Changing a minibinder against a carboxypeptidase regulatory-like domain

The target is a carboxypeptidase regulatory-like domain-containing protein from an Acidobacteriota bacterium, possibly just one domain of it. Its binding site consists mostly of loops, with a few strand residues alongside.

Target sequence: MCTLVAVDALVVTVTDAATGQRLCDAKVLAVEGAFSAELRASGAALECVYSGPTERAGLYEVRASRAGYEPGAIGGIRVTADECHVIPVRVTVPLGKSGS

Starting 84-residue minibinder: DKNKEEYKVEFIEELNNEYKDRAIITLRKENGKYYRQVVRYRRRKDGKGDWEEIEKYTEPLSKSEFEKQKKLLKKRAKEFIKLI

Co-folded model of the target and the binder:
């Protein structure tokens, strides 16, 4: 039996590469070929997590950017689904500060 | 109308104490082409805001992927009847 919860394909955390501190004001994209979607924070900024796209399996590259940091990306992220829902993949994208 | 086939499933997700989401997945066949559309809305739980569109995309599907997704949505639509 399938649940009625919409499951996000990717759950992304963006960090400062030097400190490990989470960055809650980044722009995060999930890309697969011509498909592109901006991932948005889940609810209030308390969790500092970017998720989506909704119920979409695929082979993704995740891109993150934030002022003061060099952009970062992680590719080769395969999200699969069972008969009911996608199986979420958790991803961390570390960003280096510009000029470091 | 007769050349169009469409299936929809609505999901409800409560993210936390401040927001809830509704996600609508649509499978559409038009003029021999196949598509999947997702629209997701978010609203404050306290009722002080309107539903905001926070995700919207349409992407082409192959026929085989459309038929696979259609079977999934038909299964979910039966479960979804209780929420409408």
């Amino acid at each position: 039996m399938c649940t009625l919860v919409a499951v996000d394909a990717l759950v992304v955390t963006v960090t400062d590469a030097a400190t490990g501190q989470r960055l809650c004001d980044a722009k995060v994209l999930a890309v697969e070929g011509a498909f592109s979607a901006e991932l948005r924070a889940s609810g209030a900024a308390l969790e500092c997590v970017y998720s989506g796209p909704t119920e979409r399996a695929g082979l993704y590259e995740v891109r993150a950017s934030r002022a003061g940091y060099e952009p970062g990306a992680i590719g080769g992220i395969r999200v699969t689904a069972d008969e009911c829902h996608v199986i979420p993949v958790r991803v961390t994208v570390p960003l280096g500060k510009s000029g470091s | 109308d007769k050349n169009k086939e469409e299936y929809k499933v609505e999901f409800i997700e409560e993210l936390n104490n401040e927001y809830k989401d509704r996600a609508i997945i649509t499978l559409r066949k038009e003029n021999g082409k196949y598509y999947r559309q997702v629209v997701r809305y978010r609203r404050r739980k306290d009722g002080k805001g309107d539903w905001e569109e926070i995700e919207k995309y349409t992407e082409p599907l192959s026929k085989s992927e459309f038929e696979k997704q259609k079977k999934l949505l038909k299964k979910r639509a039966k479960e979804f009847i209780k929420l409408i």

All structures, and all verdicts on whether a change helps, harms or maintains binding, are computed rather than measured. Each trial alters the incumbent, the best design so far. Target residues are labelled as such, and all others belong to the binder.

Trial 1. The changes are F to L at position 11 and Y to W at position 57. F11, on the first strand, lies against target L4, V5 and A6; Y57, on the fourth, meets target F35, P53 and R56. The pair is far superior by the score and becomes the incumbent. L11 touches target L4, A6 and E55, while W57 keeps tyrosine's partners, perhaps covering them better with its larger ring. Neither change can be credited alone.

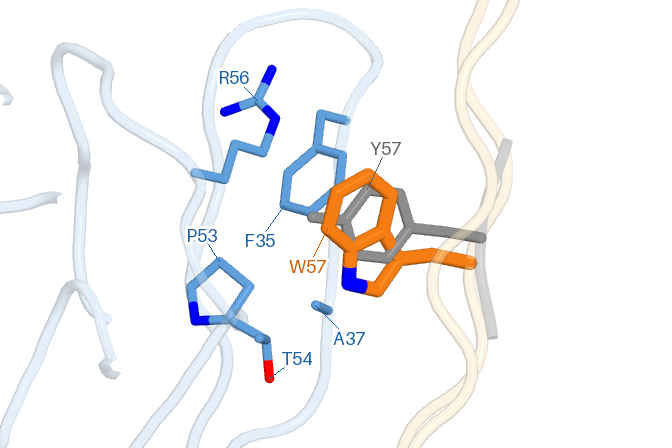
Y to W at position 57 near target F35, P53 and R56, with the old side chain gray, the new orange and target residues blue. Only one of the repeated predictions is pictured each time, with dashes for its possible hydrogen bonds; only those that persist from model to model count as bonds in the text.

Trial 2. I to N at position 25 alters a second-strand contact with target E55, and W to I at position 57 removes the ring beside target F35, P53 and R56. The result is computed to be strongly unfavorable and is dropped. No reliable binding arrangement emerges, so lost nonpolar packing is only a possible explanation.

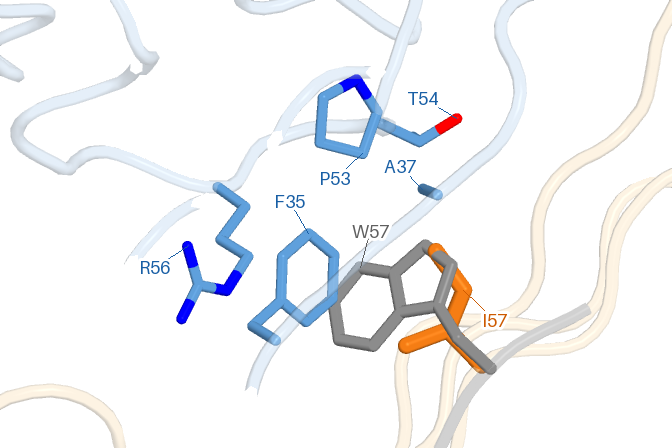
W to I at position 57 near target F35, P53 and R56.

Trial 3. L to M at position 11, against target L4, A6 and E55, accompanies F to W at position 80, a loop contact with target L4. The score is about level, so the incumbent stays. Both replacements keep the same partners, suggesting that these similar hydrophobic side chains do equivalent work.

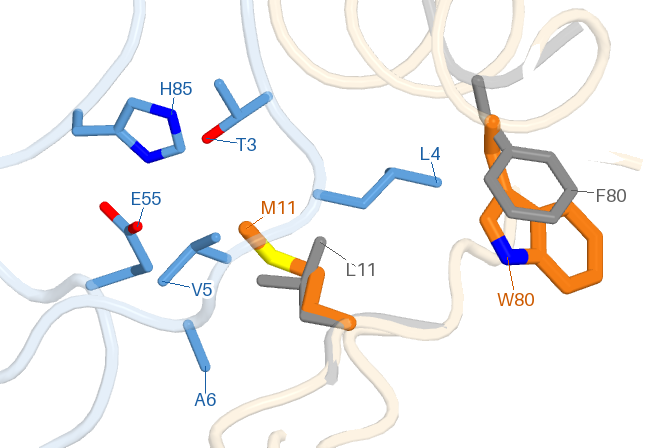
L to M at position 11 and F to W at position 80 near target L4, A6 and E55.

Trial 4. E to D at position 10 shortens a first-strand residue that grazes target L4. R to E at position 76 replaces a helix residue that forms a salt bridge with target E55 and hydrogen-bonds to the target C84 backbone. Inferior by the score, the pair is discarded. D10 has no lasting contact, and E76 touches target C2 but loses both bonds. Repulsion from target E55 probably contributes.

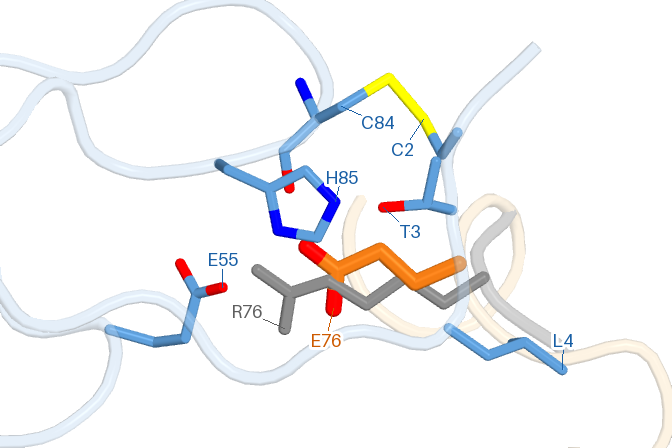
R to E at position 76 near target C2, E55 and C84.

Trial 5. I to R at position 12 comes with E to G at position 13. I12 shares a backbone hydrogen bond with target L4, while loop residue E13 touches target A6 near acidic target D8. The combination is computed to be favorable and is carried forward. R12 adds a backbone bond to target A6 and rests against target V5, which G13 only brushes. Glycine may relieve repulsion and let the backbones pair further, though the two effects are not separated.

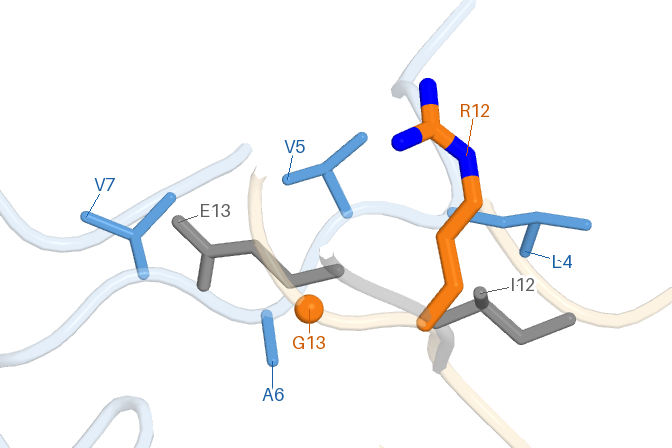
I to R at position 12 and E to G at position 13 near target L4, V5 and A6.

Trial 6. E to R at position 55 replaces a fourth-strand residue that contacts target P53 and T54, hydrogen-bonding to the latter's backbone and side chain. By the score this is far inferior, and E55 stays. Arginine bonds to the target S51 backbone instead. It probably fails because it cannot accept hydrogen bonds as a carboxylate does.

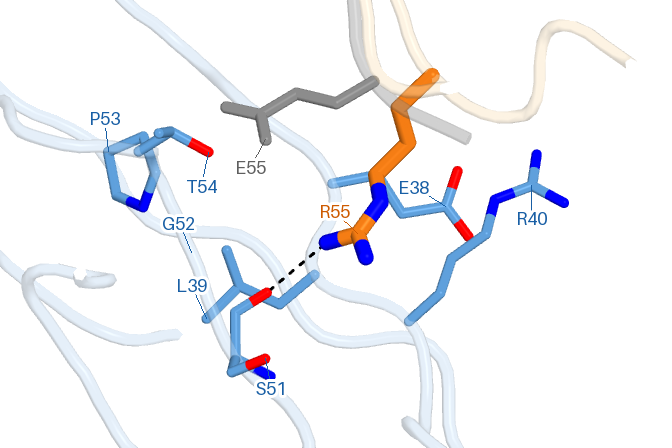
E to R at position 55 near target S51, P53 and T54.

Trial 7. V to I at position 9 enlarges a first-strand residue that skims target L4, while E to F at position 55 replaces the partner of target T54. The pair is computed to be highly unfavorable and is not kept. I9 now sits against target L4, but F55 finds no stable contact. The missing hydrogen bonds likely outweigh the added packing.

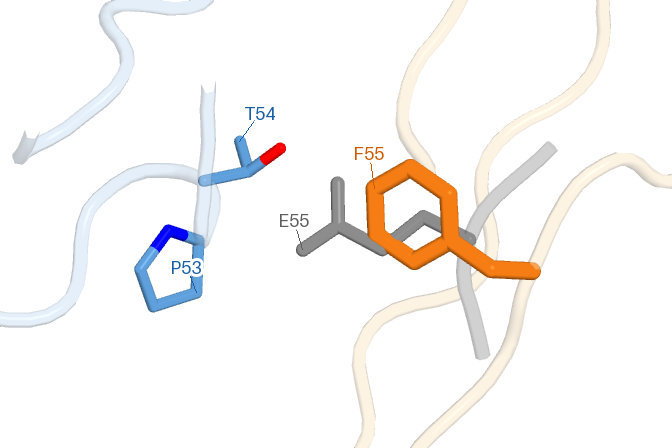
E to F at position 55 near target P53 and T54.

Trial 8. L to I at position 11 reshapes a side chain that touches target L4 and A6 in the incumbent. The variant is far inferior by the score, so leucine remains. I11 reaches only target A6. The two residues are the same size, which suggests that branching next to the backbone fits poorly here.

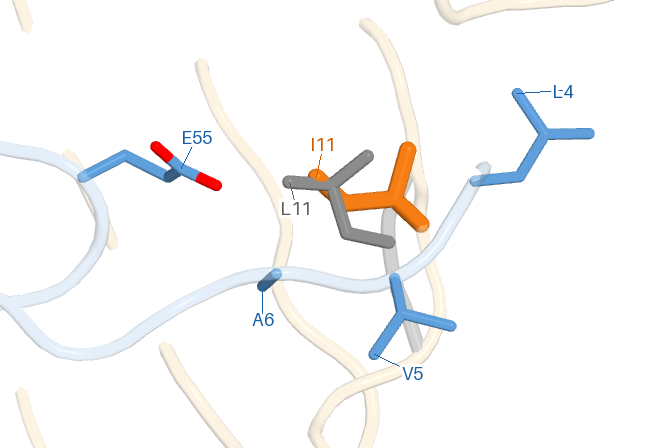
L to I at position 11 near target L4 and A6.

Trial 9. R to Q at position 36 removes a third-strand positive charge close to target R56. The change is computed to be neutral and is not adopted. Q36 avoids the like-charge pairing but makes no persistent contact, so that repulsion probably costs little.

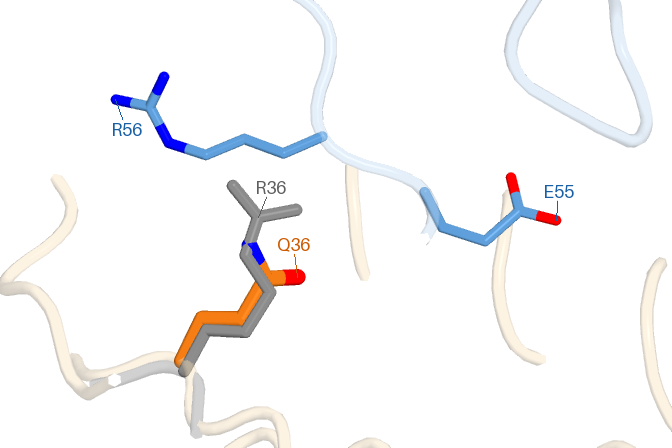
R to Q at position 36 near target E55 and R56.

Trial 10. R to W at position 76 replaces the helix residue bonded to target E55 and C84. Superior by the score, this design becomes the incumbent. W76 gives up the salt bridge, retains a hydrogen bond to the target C84 backbone, and lies against target C2, L4, E55 and H85. Tryptophan likely suits this spot because it combines a broad surface with a hydrogen-bond donor.

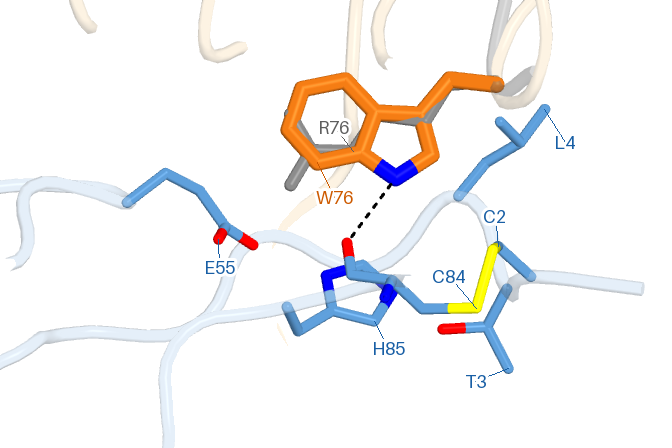
R to W at position 76 near target C2, L4, E55, C84 and H85.

Trial 11. E to D at position 55 shortens the partner of target T54, and E to Q at position 59, on the same strand, neutralizes a residue salt-bridged to target R56. Together they are computed to be strongly unfavorable, and the incumbent stands. Q59 still hydrogen-bonds to target R56, but D55 only grazes target R40, P53 and T54. Aspartate seems too short, although the lost salt bridge may also matter.

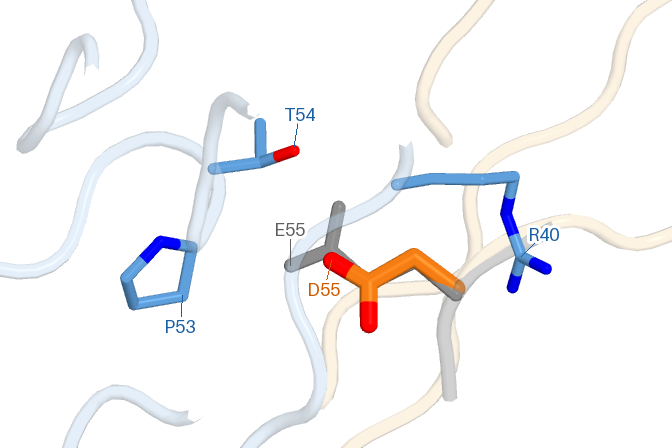
E to D at position 55 near target R40, P53 and T54.

Trial 12. R to K at position 40 alters a third-strand residue with a salt bridge to target D8 and a hydrogen bond to target T54. K to S at position 78 alters a loop residue with no regular partner. The score hardly moves, and neither is retained. K40 preserves both interactions and S78 remains unengaged, suggesting that either positive side chain serves at position 40.

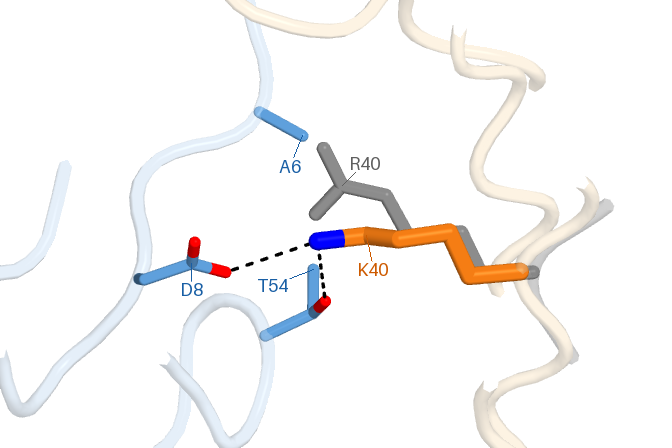
R to K at position 40 near target D8 and T54.

Trial 13. R to M at position 12 joins I to Y at position 54, on the fourth strand. R12 pairs with the target backbone at L4 and A6 and touches target V5; the I54 backbone bonds to target R40. The design is inferior by the score and is set aside. Y54 engages target R40, S42 and S51, but M12 keeps only the bond to target L4. Reduced backbone pairing may be responsible, though either change could cause it.

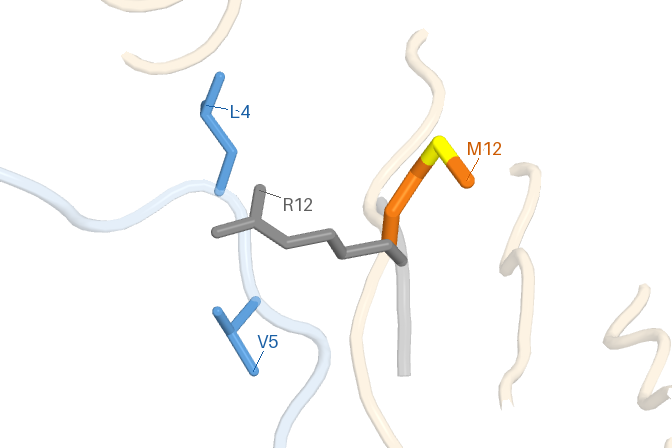
R to M at position 12 near target L4 and V5.

Trial 14. L to F at position 11 and R to I at position 12 restore two starting residues where the incumbent contacts target L4, V5 and A6. The reversal is computed to be unfavorable and is dropped. F11 keeps leucine's partners and I12 keeps both backbone bonds, losing only the packing with target V5. These contacts do not show which change is at fault.

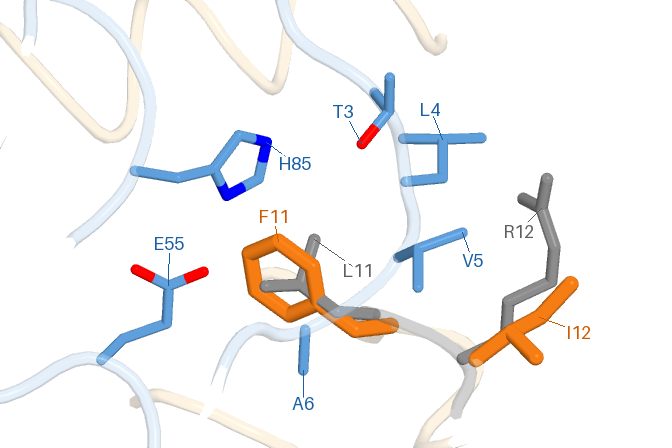
L to F at position 11 and R to I at position 12 near target L4, V5 and A6.

Trial 15. R to G at position 12 removes the side chain beside target V5, and I to P at position 25 replaces one touching target E55. The design roughly ties with the incumbent, which stays. G12 retains both backbone bonds, while P25 has no sustained contact. Position 12 therefore seems to work mainly through its backbone.

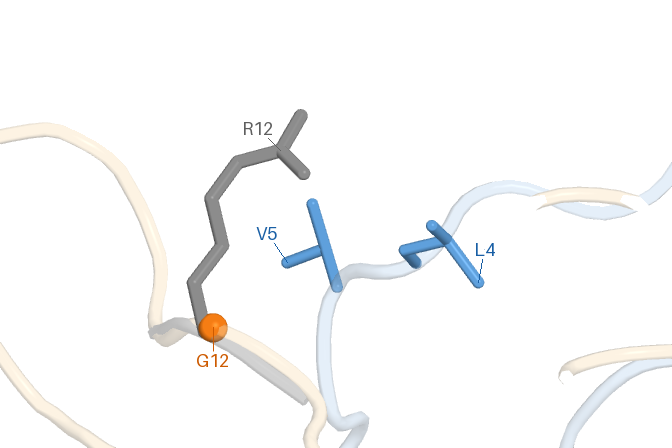
R to G at position 12 near target L4 and V5.

Trial 16. L to Y at position 11, against target L4 and A6, is combined with E to H at position 55, against target P53 and T54. Far inferior by the score, the pair is discarded. The binder shifts: Y11 adds target V5, H55 touches only target P53, and R12 loses its bond to target A6. Losing the bonds to target T54 probably hurts again, and tyrosine's bulk may contribute.

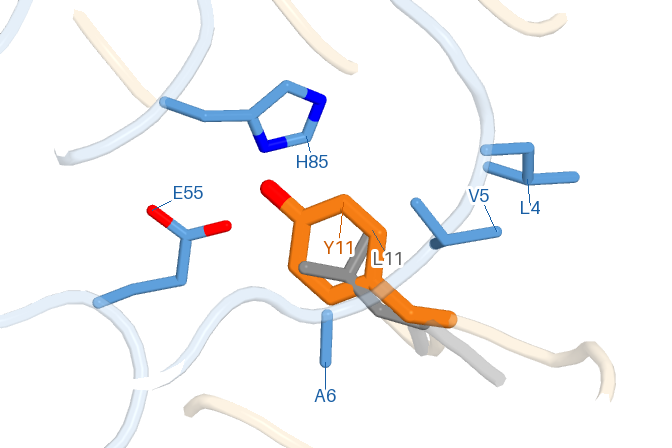
L to Y at position 11 near target L4, V5 and A6.

Trial 17. R to D at position 40 reverses the charge bonded to target D8 and T54, while W to V at position 57 shrinks the residue covering target F35, P53 and R56. This is computed to be highly unfavorable, leaving the incumbent in place. D40 scarcely reaches target T54, and V57 keeps only target F35. The lost salt bridge and reduced packing are both plausible causes.

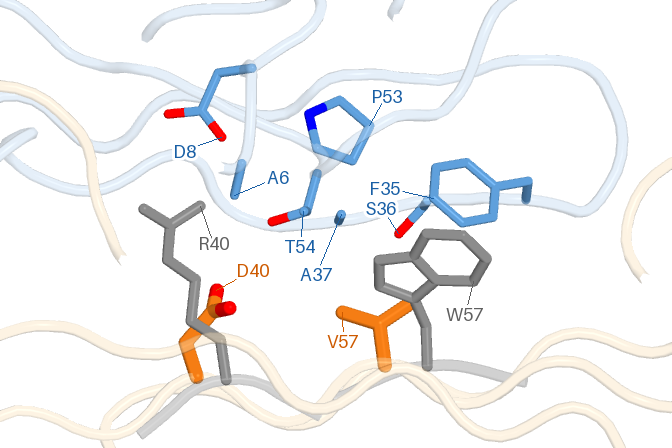
W to V at position 57 and R to D at position 40 near target D8, F35, P53 and T54.

The best design comes from trial 10 and carries L11, R12, G13, W57 and W76. It is far superior to the start by the score, and its interface is predicted with confidence.

Final sequence: DKNKEEYKVELRGELNNEYKDRAIITLRKENGKYYRQVVRYRRRKDGKGDWEEIEKWTEPLSKSEFEKQKKLLKKWAKEFIKLI

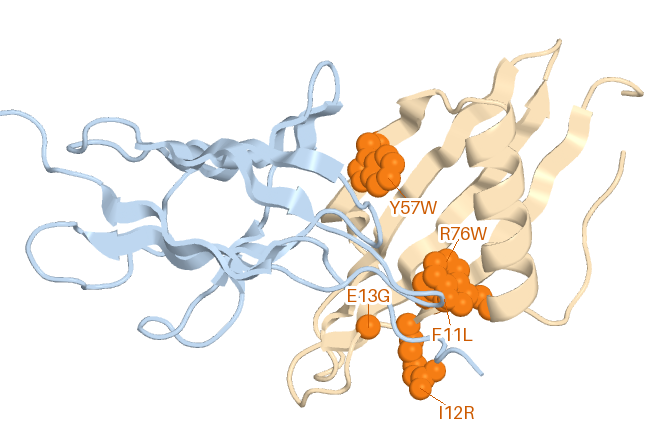
The final complex, with the target pale blue, the binder pale orange and changed side chains as orange spheres.

The predictions favor glutamate at position 55, with the reach to hydrogen-bond to target T54, and leucine or perhaps methionine at position 11, against target L4 and A6. They favor backbone pairing at position 12, apparently helped by glycine at 13, and a positive residue at position 40 facing target D8. Tryptophan suits position 76, where it both packs and bonds to target C84, and appears to suit position 57, over target F35, P53 and R56.

The predictions argue against replacing E55, even with aspartate, and against isoleucine at position 11. Acids at positions 40 and 76 and smaller aliphatic residues at position 57 also look best avoided, though these, like the aspartate, are seen only in paired changes.